# Designing a nanobody against a prevent-host-death family protein

The target is a prevent-host-death family protein from Actinomycetes.

Target sequence: MRSFLKKFRIDGVGTEVQWSELQRDPKSVAALADEGDVRVRRRDGAALLLTREDRVGSASEGAVIASRALRGLLGRVPPDALADALLEEFPWISVLPQADRREFVEDFVRAFRACAEMGRWSLLTETLHEWRTTAVIHTDPDLVRQLSEPLNDDFGPVHDPMES

Starting nanobody, numbered sequentially like the target: EVQLVESGGGLVQPGGSLRLSCAASGRTSSLLSMGWFRQAPGQEREFVALIIWNDGSTDYSDSAKGRFTISRDNAKNTVYLQMNSLKPEDTGVYFCAARRYVRGLFLYWGQGTQVTVSS

Backbone model:
Amino acid sequence: MRSFLKKFRIDGVGTEVQWSELQRDPKSVAALADEGDVRVRRRDGAALLLTREDRVGSASEGAVIASRALRGLLGRVPPDALADALLEEFPWISVLPQADRREFVEDFVRAFRACAEMGRWSLLTETLHEWRTTAVIHTDPDLVRQLSEPLNDDFGPVHDPMES
Amino acid sequence: EVQLVESGGGLVQPGGSLRLSCAASGRTSSLLSMGWFRQAPGQEREFVALIIWNDGSTDYSDSAKGRFTISRDNAKNTVYLQMNSLKPEDTGVYFCAARRYVRGLFLYWGQGTQVTVSS
């Protein structure tokens, strides 16, 4: 059931093939790529994405246009209203203390503007992941205690917090 | 981003008491813990006491148990170390430390306050 459903997913990167399948039957793999993105697994490297060129170009252009429009709007939105809007999209923000929510909004906007300028979005997804991890840790007493314990390297050189 | 300021150190006779304070300021939301470490001349810095910020539970080194008490004031982001029955071997610089997790684990240190136990 699961492998059959993966093979026939329509919503982007849902079909997965091995490198050997691509080598053996490129026509069938190309047909899969026409219907949606295909993840190609390799034994000795990161997986590759096989996709039609026009799909990438259109998605990239749309994202650039949307990000430029949104960047203009972000400059006009009061910080409190932006925080409320982000809470709607990322409800887990609500577990953070209010000071951390403000810090999250600042980091989100900074990452978004950098990503919109560069046309690459990994910084934003990394920022979101790091903040979600922050929220999870503060809701898990065992993790809080574990991360609070003295460690041997607590007494070595320390980072200057003002530099980070 | 977090500043720690210790106070309350000084010169005291053996058997005496001191109360150290450490106030945290700056980005002090989501602290994991605050605590005290000390360093005698020629020695490595050693753990003394820790308080977990969200539930107030405490932990002590063997040398501190029974003589020292760590406590907190959440409203002021301040931790205290009550030191009783002081001994000459308690002499050293006492450093406040705080751990915070926001997009990563951070350890902050104060500048330290001198405690001298001598007759």
């Amino acid at each position: 059931m699961r492998s059959f459903l993966k093979k026939f997913r329509i919503d982007g990167v849902g079909t997965e093939v091995q490198w050997s399948e691509l080598q053996r039957d490129p026509k069938s793999v190309a047909a899969l790529a026409d219907e949606g993105d295909v993840r190609v697994r390799r034994r000795d490297g990161a997986a590759l994405l096989l996709t039609r060129e026009d799909r990438v170009g259109s998605a990239s252009e749309g994202a650039v246009i949307a990000s430029r429009a949104l960047r203009g709007l972000l400059g006009r939105v009061p910080p409190d209203a932006l925080a409320d809007a982000l809470l709607e999209e990322f409800p887990w923000i609500s577990v953070l203390p209010q000071a951390d929510r403000r810090e999250f909004v600042e980091d989100f906007v900074r990452a978004f503007r950098a990503c919109a300028e560069m046309g690459r979005w990994s910084l934003l997804t990394e920022t979101l992941h790091e903040w979600r991890t922050t929220a999870v840790i503060h809701t898990d007493p065992d993790l809080v205690r574990q991360l609070s314990e003295p460690l041997n390297d607590d007494f070595g050189p320390v980072h200057d917090p003002m530099e980070s | 981003e977090v500043q720690l300021v210790e106070s309350g150190g000084g010169l005291v006779q053996p058997g005496g008491s001191l109360r150290l304070s450490c106030a945290a300021s700056g980005r002090t939301s989501s602290l994991l813990s605050m605590g005290w470490f000390r360093q005698a001349p020629g020695q490595e810095r050693e753990f003394v006491a820790l308080i977990i910020w969200n539930d107030g539970s405490t932990d002590y080194s063997d040398s501190a148990k029974g003589r020292f008490t760590i406590s907190r004031d959440n409203a002021k982001n301040t931790v205290y170390l009550q030191m009783n029955s002081l001994k000459p071997e308690d002499t050293g610089v006492y450093f406040c430390a705080a751990r915070r997790y926001v997009r990563g684990l951070f350890l902050y240190w104060g500048q330290g306050t001198q405690v001298t136990v001598s007759s």

All structures and binding outcomes here are computed predictions, and none comes from an experiment.

## The CDR loops along the target's helices

Design 1 introduces p.Leu31Val/p.Ile52Ala/p.Phe106Ile into the starting nanobody, the initial running best, and the modelled interaction gets much weaker. In CDR2, Ile52 lies against target Arg145, whereas the short alanine only grazes target Ser148. Positions 31 and 106 contribute little direct contact in either form. The binder gains contacts around target Ser148 and Glu149 but loses others at His138 and Leu147, so the smaller side chains may let the loops settle differently.

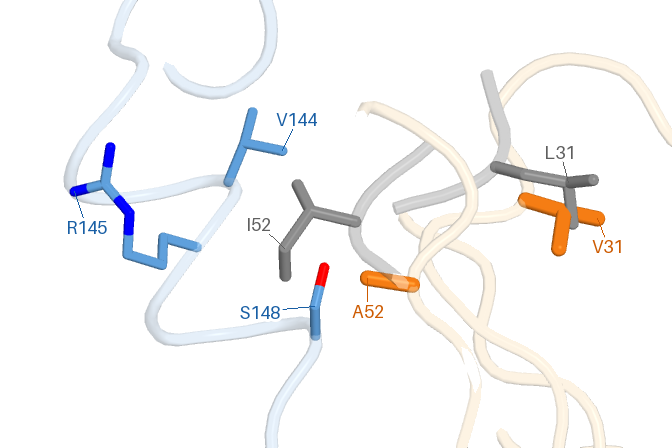
Binder p.Ile52Ala/p.Leu31Val near target Val144, Arg145 and Ser148, with old side chains gray, new ones orange and target residues blue. In every panel, a dashed line is a polar contact in that particular model; the text goes by what most predictions agree on, which may be fewer bonds.

Design 2, p.Leu32Asn/p.Arg100Pro/p.Tyr101Lys, is strongly disfavored by the calculation. No reliable pose emerges, so only the old contacts offer clues. Binder Leu32 rests on target His138, Val144 and Leu147, while binder Tyr101 covers target Thr133, Thr134, Ile137 and Leu147. Polar replacements probably suit this largely nonpolar patch poorly. Proline also cannot keep the salt bridges from binder Arg100 to target Asp100 and Glu103.

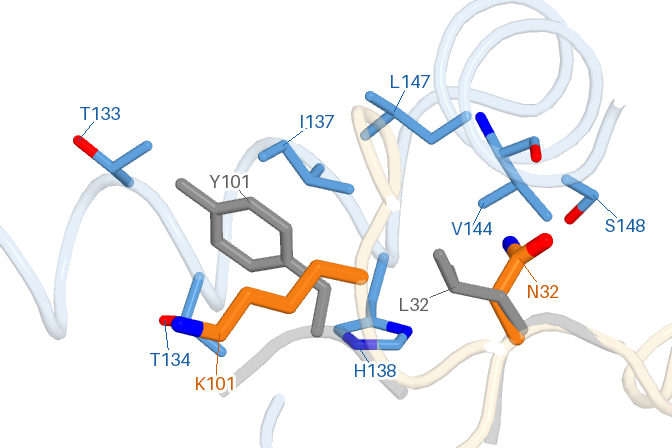
Binder p.Tyr101Lys/p.Leu32Asn overlaid on the earlier pose, near target Ile137, His138, Val144 and Leu147.

With p.Arg103Phe/p.Leu107Gly, design 3 shows greatly reduced predicted binding and cannot be placed with confidence. Binder Arg103, in CDR3, forms salt bridges with target Asp107 and Glu130, hydrogen-bonds to Thr127 and lies against Trp131. Phenylalanine offers bulk without the charge or hydrogen-bond donors. Binder Leu107 only brushes target Val158, although glycine there could loosen the loop.

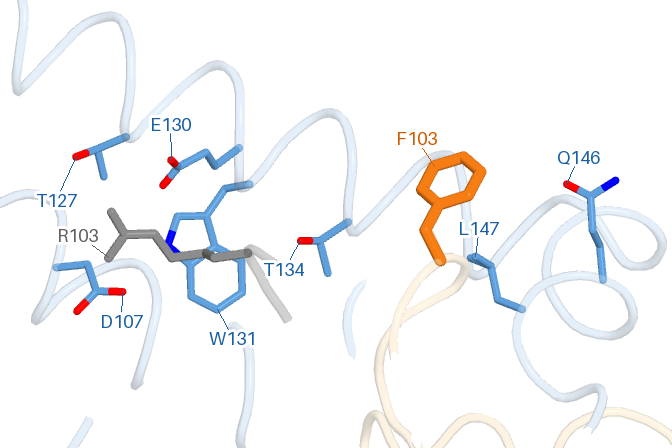
Binder p.Arg103Phe overlaid on the earlier pose, among target Asp107, Thr127, Glu130 and Trp131.

Design 4 carries p.Ser29Phe/p.Arg103Tyr, and again the modelled interaction is far weaker. Its pose is uncertain. Tyrosine can donate a hydrogen bond but cannot balance the target's carboxylates, and phenylalanine removes the hydroxyl that binder Ser29 offers to target Asp100. Both aromatic replacements suggest that position 103 needs its charge, though neither is tested alone.

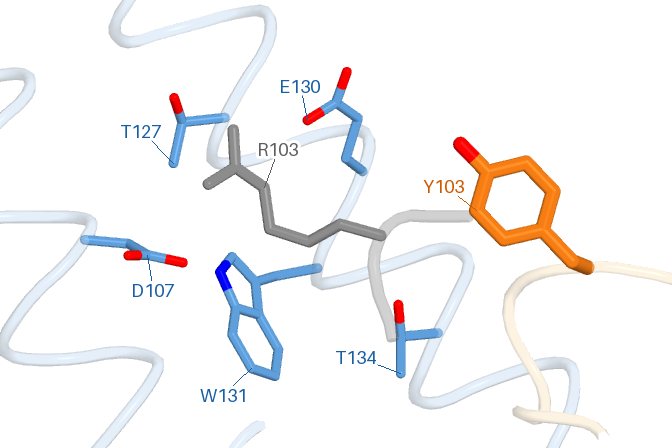
Binder p.Arg103Tyr overlaid on the earlier pose, beside target Asp107, Glu130 and Trp131.

## Around target His138, Arg145 and Leu147

In design 5, p.Leu32Ile/p.Ser57Gln/p.Arg99Ile reduces predicted binding. Binder Ile32 keeps the same partners as leucine, but Gln57 loses the serine's hydrogen bond to target Arg145. Binder Ile99 meets target Ser148 and Leu151, yet cannot reproduce the arginine's hydrogen bond to the Leu147 backbone. These polar losses, along with that of the bond from binder Ser30 to target Asp100, plausibly outweigh the new packing.

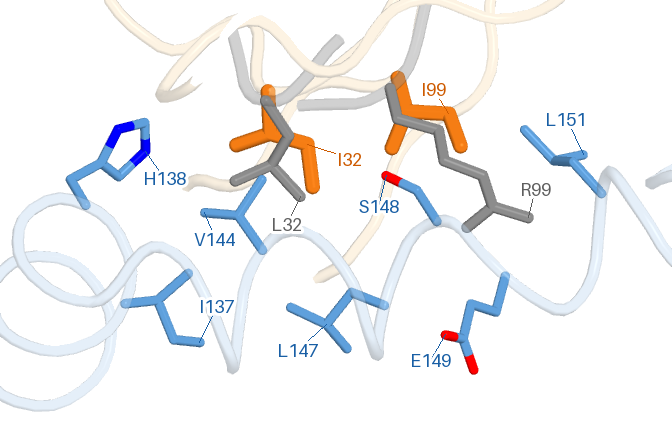
Binder p.Leu32Ile/p.Arg99Ile near target His138, Val144, Leu147, Ser148 and Leu151.

The calculation heavily disfavors design 6, p.Leu32Tyr/p.Ser57Asp. Without a dependable pose, the cause is open. Tyrosine may be too large for the space that binder Leu32 fills between target His138, Val144 and Leu147. Binder Asp57 could in principle pair with target Arg145, but binder Asp55 already does so.

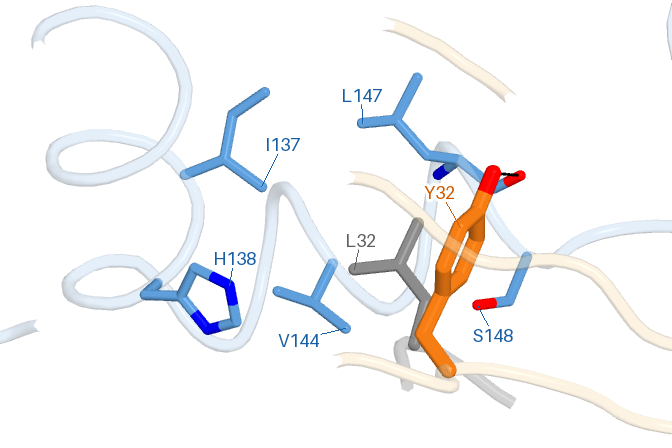
Binder p.Leu32Tyr beside target His138, Val144 and Leu147.

Design 7 combines p.Ser30Ile/p.Leu31Met/p.Tyr108Phe, and predicted binding falls sharply. In CDR1, Ile30 touches the same target residues as serine, Asp100 and His138, but gives up the hydrogen bond to Asp100. Neither binder Met31 nor Phe108 holds a lasting contact. The pose shifts, perhaps because isoleucine branches close to the backbone and fits awkwardly here.

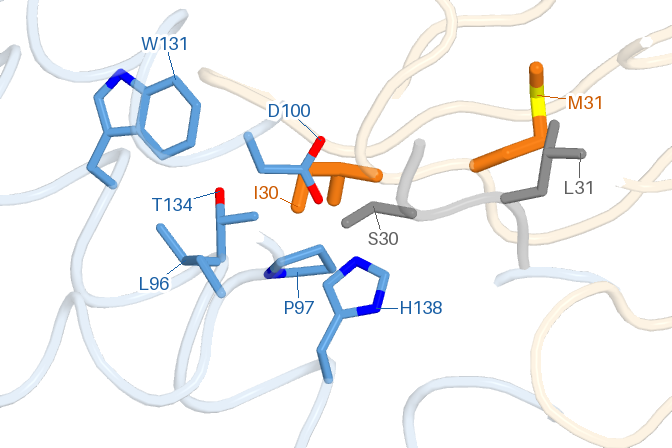
Binder p.Ser30Ile/p.Leu31Met near target Leu96, Pro97, Asp100 and His138.

For design 8, p.Ile52Thr/p.Arg99Gly, the modelled interaction weakens greatly. No trustworthy pose is found. Threonine offers less nonpolar surface to target Arg145, and glycine removes the CDR3 side chain that reaches target Leu147 and Ser148. Either loss could loosen the hold on this helix.

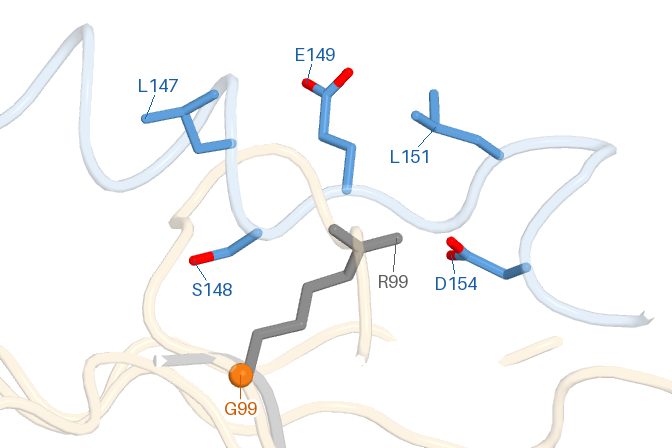
Binder p.Arg99Gly overlaid on the earlier pose, near target Leu147, Ser148 and Glu149.

Design 9, p.Asp55Glu/p.Phe106Trp, is also strongly disfavored by the calculation, and its placement is unresolved. Glutamate retains the charge that pairs binder Asp55 with target Arg145, and binder Phe106 has no persistent target contact to lose. The contacts do not explain this result.

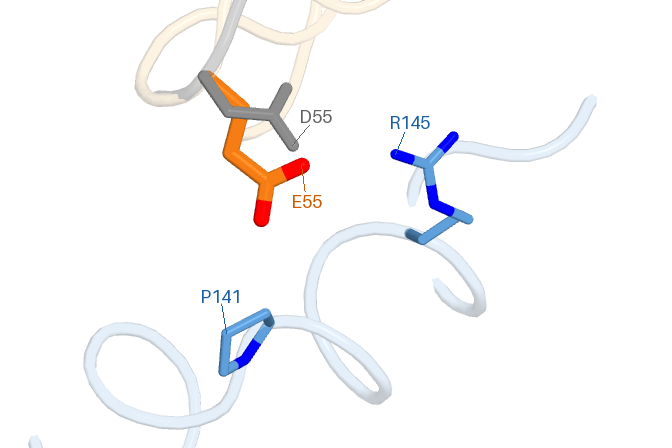
Binder p.Asp55Glu overlaid on the earlier pose, near target Pro141 and Arg145.

## CDR1 and the acidic helix

Design 10 makes p.Ser30Asp/p.Asn54Leu, and the modelled interaction gets weaker. Binder Asp30 places a negative charge beside target Asp100, where serine donates a hydrogen bond, so repulsion is a likely cost. Binder Leu54 finds target Pro141, but binder Ser29 loses its bond to target Asp100 and binder Asp55 its salt bridge to target Arg145.

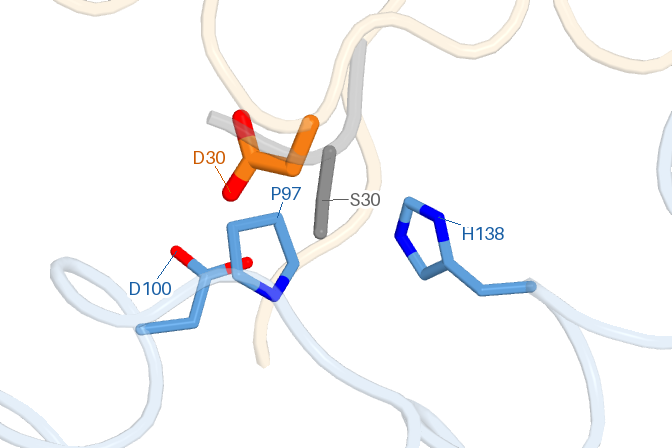
Binder p.Ser30Asp beside target Pro97, Asp100 and His138.

Design 11 makes p.Arg27Lys/p.Leu107Val, and the modelled interaction gets stronger. Binder Lys27 keeps the salt bridge to target Glu103 but drops the one to Glu106, and Val107 loses the leucine's faint touch on target Val158. Binder Arg99 gains a hydrogen bond to the backbone of target Glu149, while binder Leu105 and Trp109 lose packing contacts. That new bond may help, but the contacts give no clear explanation. This design becomes the running best, and both mutations carry forward.

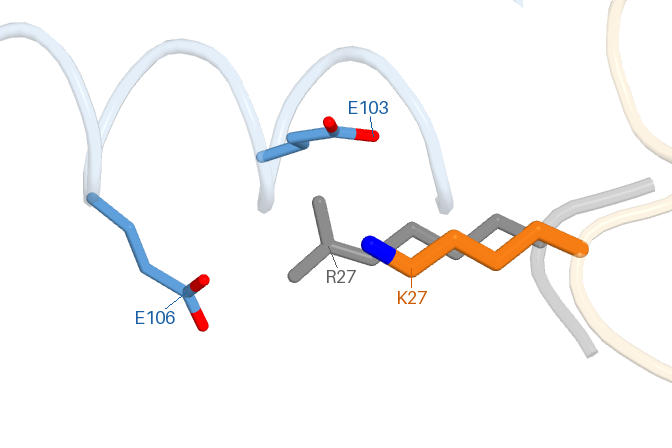
Binder p.Arg27Lys near target Glu103 and Glu106.

## Binder positions 30 and 99 and their surroundings

Design 12 adds p.Leu32Ile/p.Ser57Arg/p.Arg99Asn, leaving predicted binding far below the running best. Binder Arg57 brings a positive charge close to target Arg145, in place of a hydrogen bond. Binder Asn99 appears too short to bond with the backbone of target Leu147 and Glu149. Of the leucine's partners, binder Ile32 retains only target Leu147, so several parts of the interface suffer together.

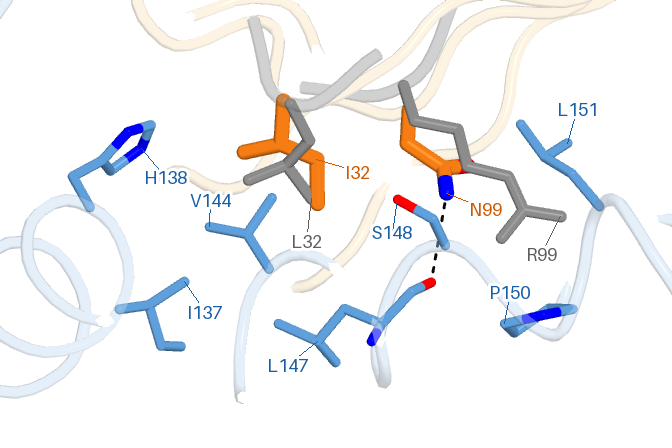
Binder p.Leu32Ile/p.Arg99Asn near target His138, Val144, Leu147 and Ser148.

With p.Ser30Asp/p.Leu32Ile/p.Arg99Gln, design 13 gives a much weaker modelled interaction. The pose is unreliable, but aspartate would again face target Asp100. Glutamine at binder position 99 can donate hydrogen bonds, though it lacks the arginine's reach and charge, which may matter at the target backbone.

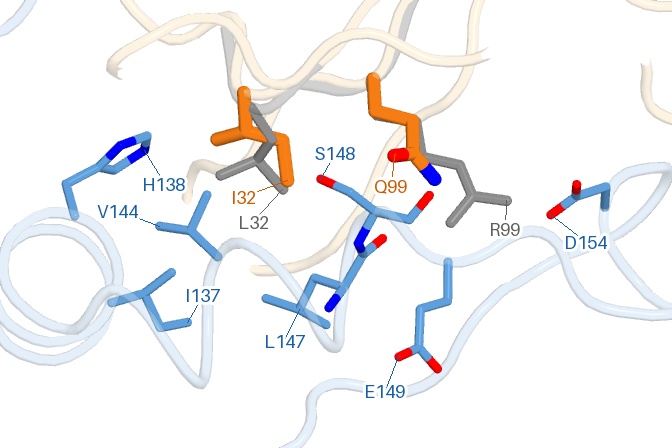
Binder p.Arg99Gln/p.Leu32Ile overlaid on the earlier pose, near target Val144, Leu147, Ser148 and Glu149.

With p.Ser30Leu/p.Leu50Gln/p.Arg99Lys, design 14 improves predicted binding. Binder Leu30 gives up the serine's hydrogen bond but extends its contacts to target Leu96 and Pro97, alongside Asp100 and His138. Leucine branches farther from the backbone than isoleucine, which may suit this surface better. In CDR2, Gln50 trades contact with target Pro150 for a hydrogen bond to the Ser148 backbone, while binder Ser33 loses its bond to that residue. Binder Lys99 preserves the bonds to the backbone of target Leu147 and Glu149. No single mutation can be credited, and all three pass into the new running best.

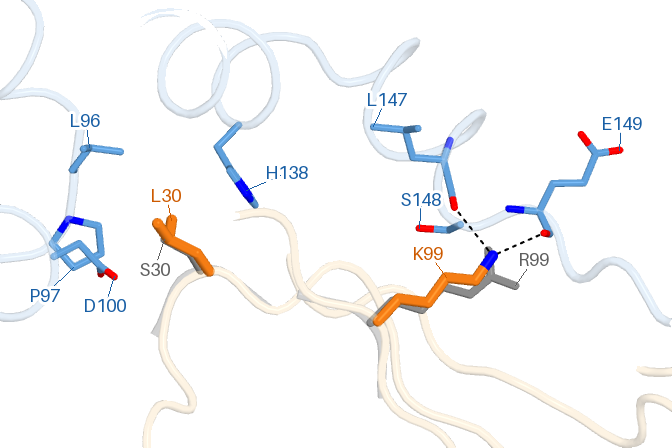
Binder p.Arg99Lys/p.Ser30Leu with target Leu96, Pro97, Asp100, His138 and Leu147 to Glu149.

Design 15, p.Leu31Asn/p.Lys99Arg, is strongly disfavored by the calculation and yields no convincing pose. Binder Leu31 only skims target His138, and arginine at binder position 99 makes the same backbone bonds as lysine in design 11, so the contacts explain little. Leu31 may support the shape of CDR1, or arginine may fit poorly alongside Gln50.

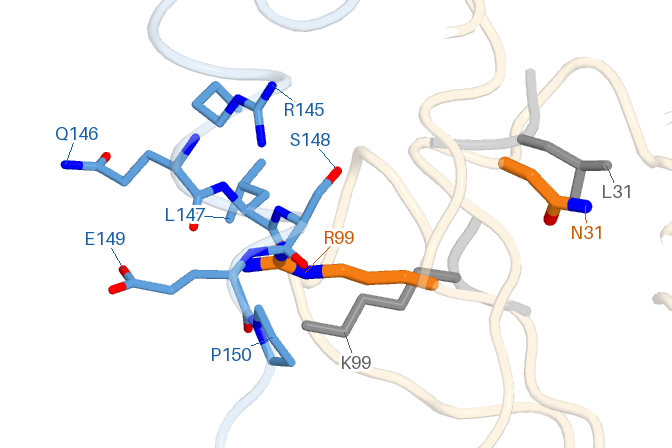
Binder p.Lys99Arg/p.Leu31Asn overlaid on the earlier pose, near target Leu147, Ser148 and Glu149.

Predicted binding drops steeply in design 16, p.Leu30Phe/p.Tyr101Ser/p.Val107Thr. The arrangement of the complex is uncertain. Serine cannot cover the surface from target Thr133 to Leu147 as binder Tyr101 does, and phenylalanine may crowd the site of binder Leu30. Binder Val107 has no regular contact to give up.

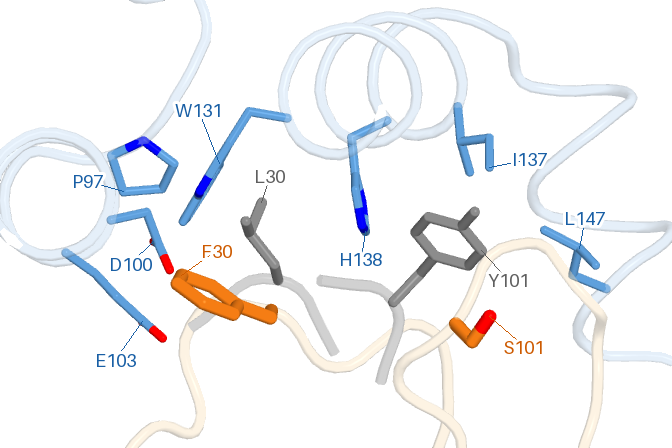
Binder p.Leu30Phe/p.Tyr101Ser overlaid on the earlier pose, near target Pro97, Asp100, Ile137, His138 and Leu147.

Design 17 carries p.Leu30Trp/p.Val107Ile, and the modelled interaction becomes far weaker. Binder Trp30 keeps the leucine's partners and also reaches target Thr134, while Ile107 just grazes target Asp154. However, binder Arg100 loses its salt bridge to target Asp100. The large ring may disturb that pairing, a reminder that touching more surface need not improve a design.

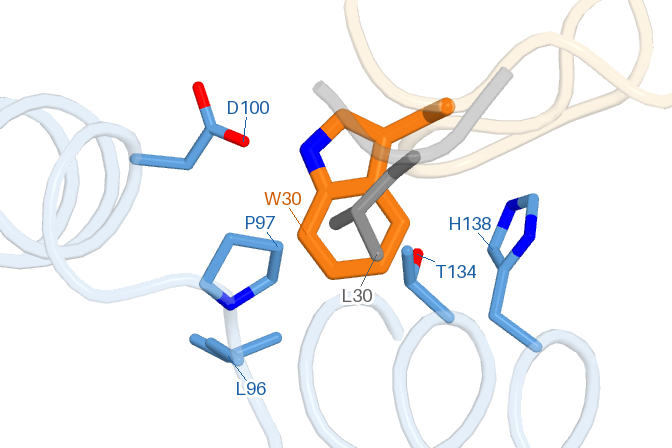
Binder p.Leu30Trp among target Leu96, Pro97, Asp100, Thr134 and His138.

In design 18, p.Gln50Leu/p.Arg100Ser/p.Val107Ile reduces predicted binding. Binder Leu50 cannot make the glutamine's hydrogen bond to the target Ser148 backbone, and binder Ser100 forfeits the salt bridges to target Asp100 and Glu103. Binder Tyr101 also parts from target Leu147. A new contact between binder Ile107 and target Asp154 apparently does not compensate.

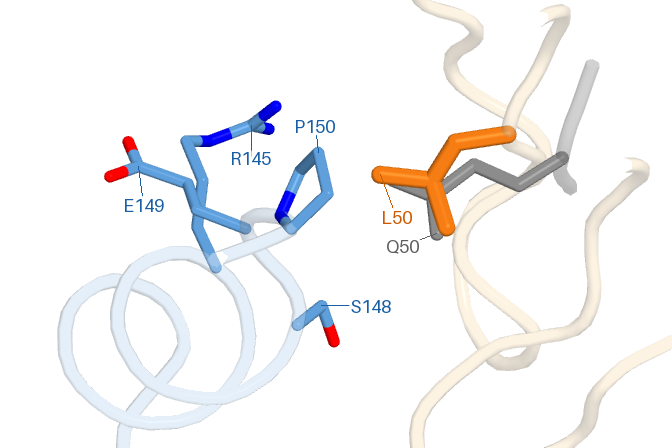
Binder p.Gln50Leu near target Arg145, Ser148, Glu149 and Pro150.

## What the target wants from a binder

The best design overall is design 14, which carries p.Arg27Lys/p.Ser30Leu/p.Leu50Gln/p.Arg99Lys/p.Leu107Val. Its predicted binding is far better than that of the starting nanobody, and its interface is modelled with confidence.

Final sequence: EVQLVESGGGLVQPGGSLRLSCAASGKTSLLLSMGWFRQAPGQEREFVAQIIWNDGSTDYSDSAKGRFTISRDNAKNTVYLQMNSLKPEDTGVYFCAAKRYVRGLFVYWGQGTQVTVSS

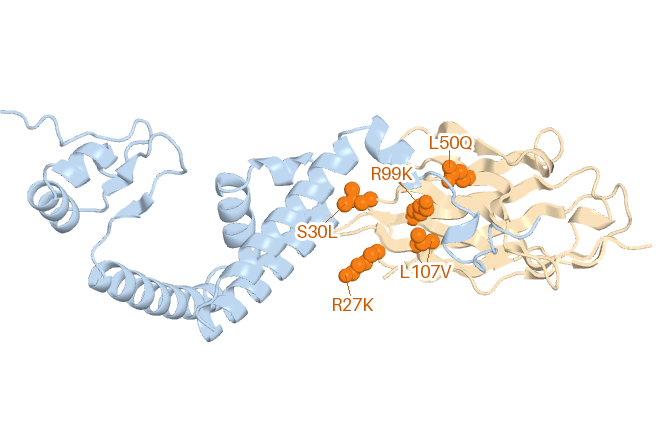
The whole final complex, with the target pale blue, the binder pale orange and side chains that differ from the start as orange spheres.

Because the mutations come in groups, preferences at single positions are inferences. The predictions favor positive side chains facing the target's acidic residues: binder Lys27 at Glu103, binder Arg100 at Asp100 and Glu103, and binder Arg103 at Asp107 and Glu130. They favor leucine at binder positions 30 and 32, on either side of target His138, and the broad ring of binder Tyr101 over target Ile137 and Leu147.

Along the target backbone from Leu147 to Glu149, the calculation prefers long hydrogen-bond donors, here binder Lys99 and Gln50. Small hydroxyl groups at binder Ser29 and Ser57 suit target Asp100 and Arg145, respectively.

The predictions disfavor designs that put like charges beside target Asp100 or Arg145, aromatic rings at binder positions 30, 32 or 103, or shorter, uncharged side chains at binder positions 99 and 100. Binder Leu31 and Phe106 also deserve caution: they make little direct contact, yet every design that changes either has much weaker predicted binding.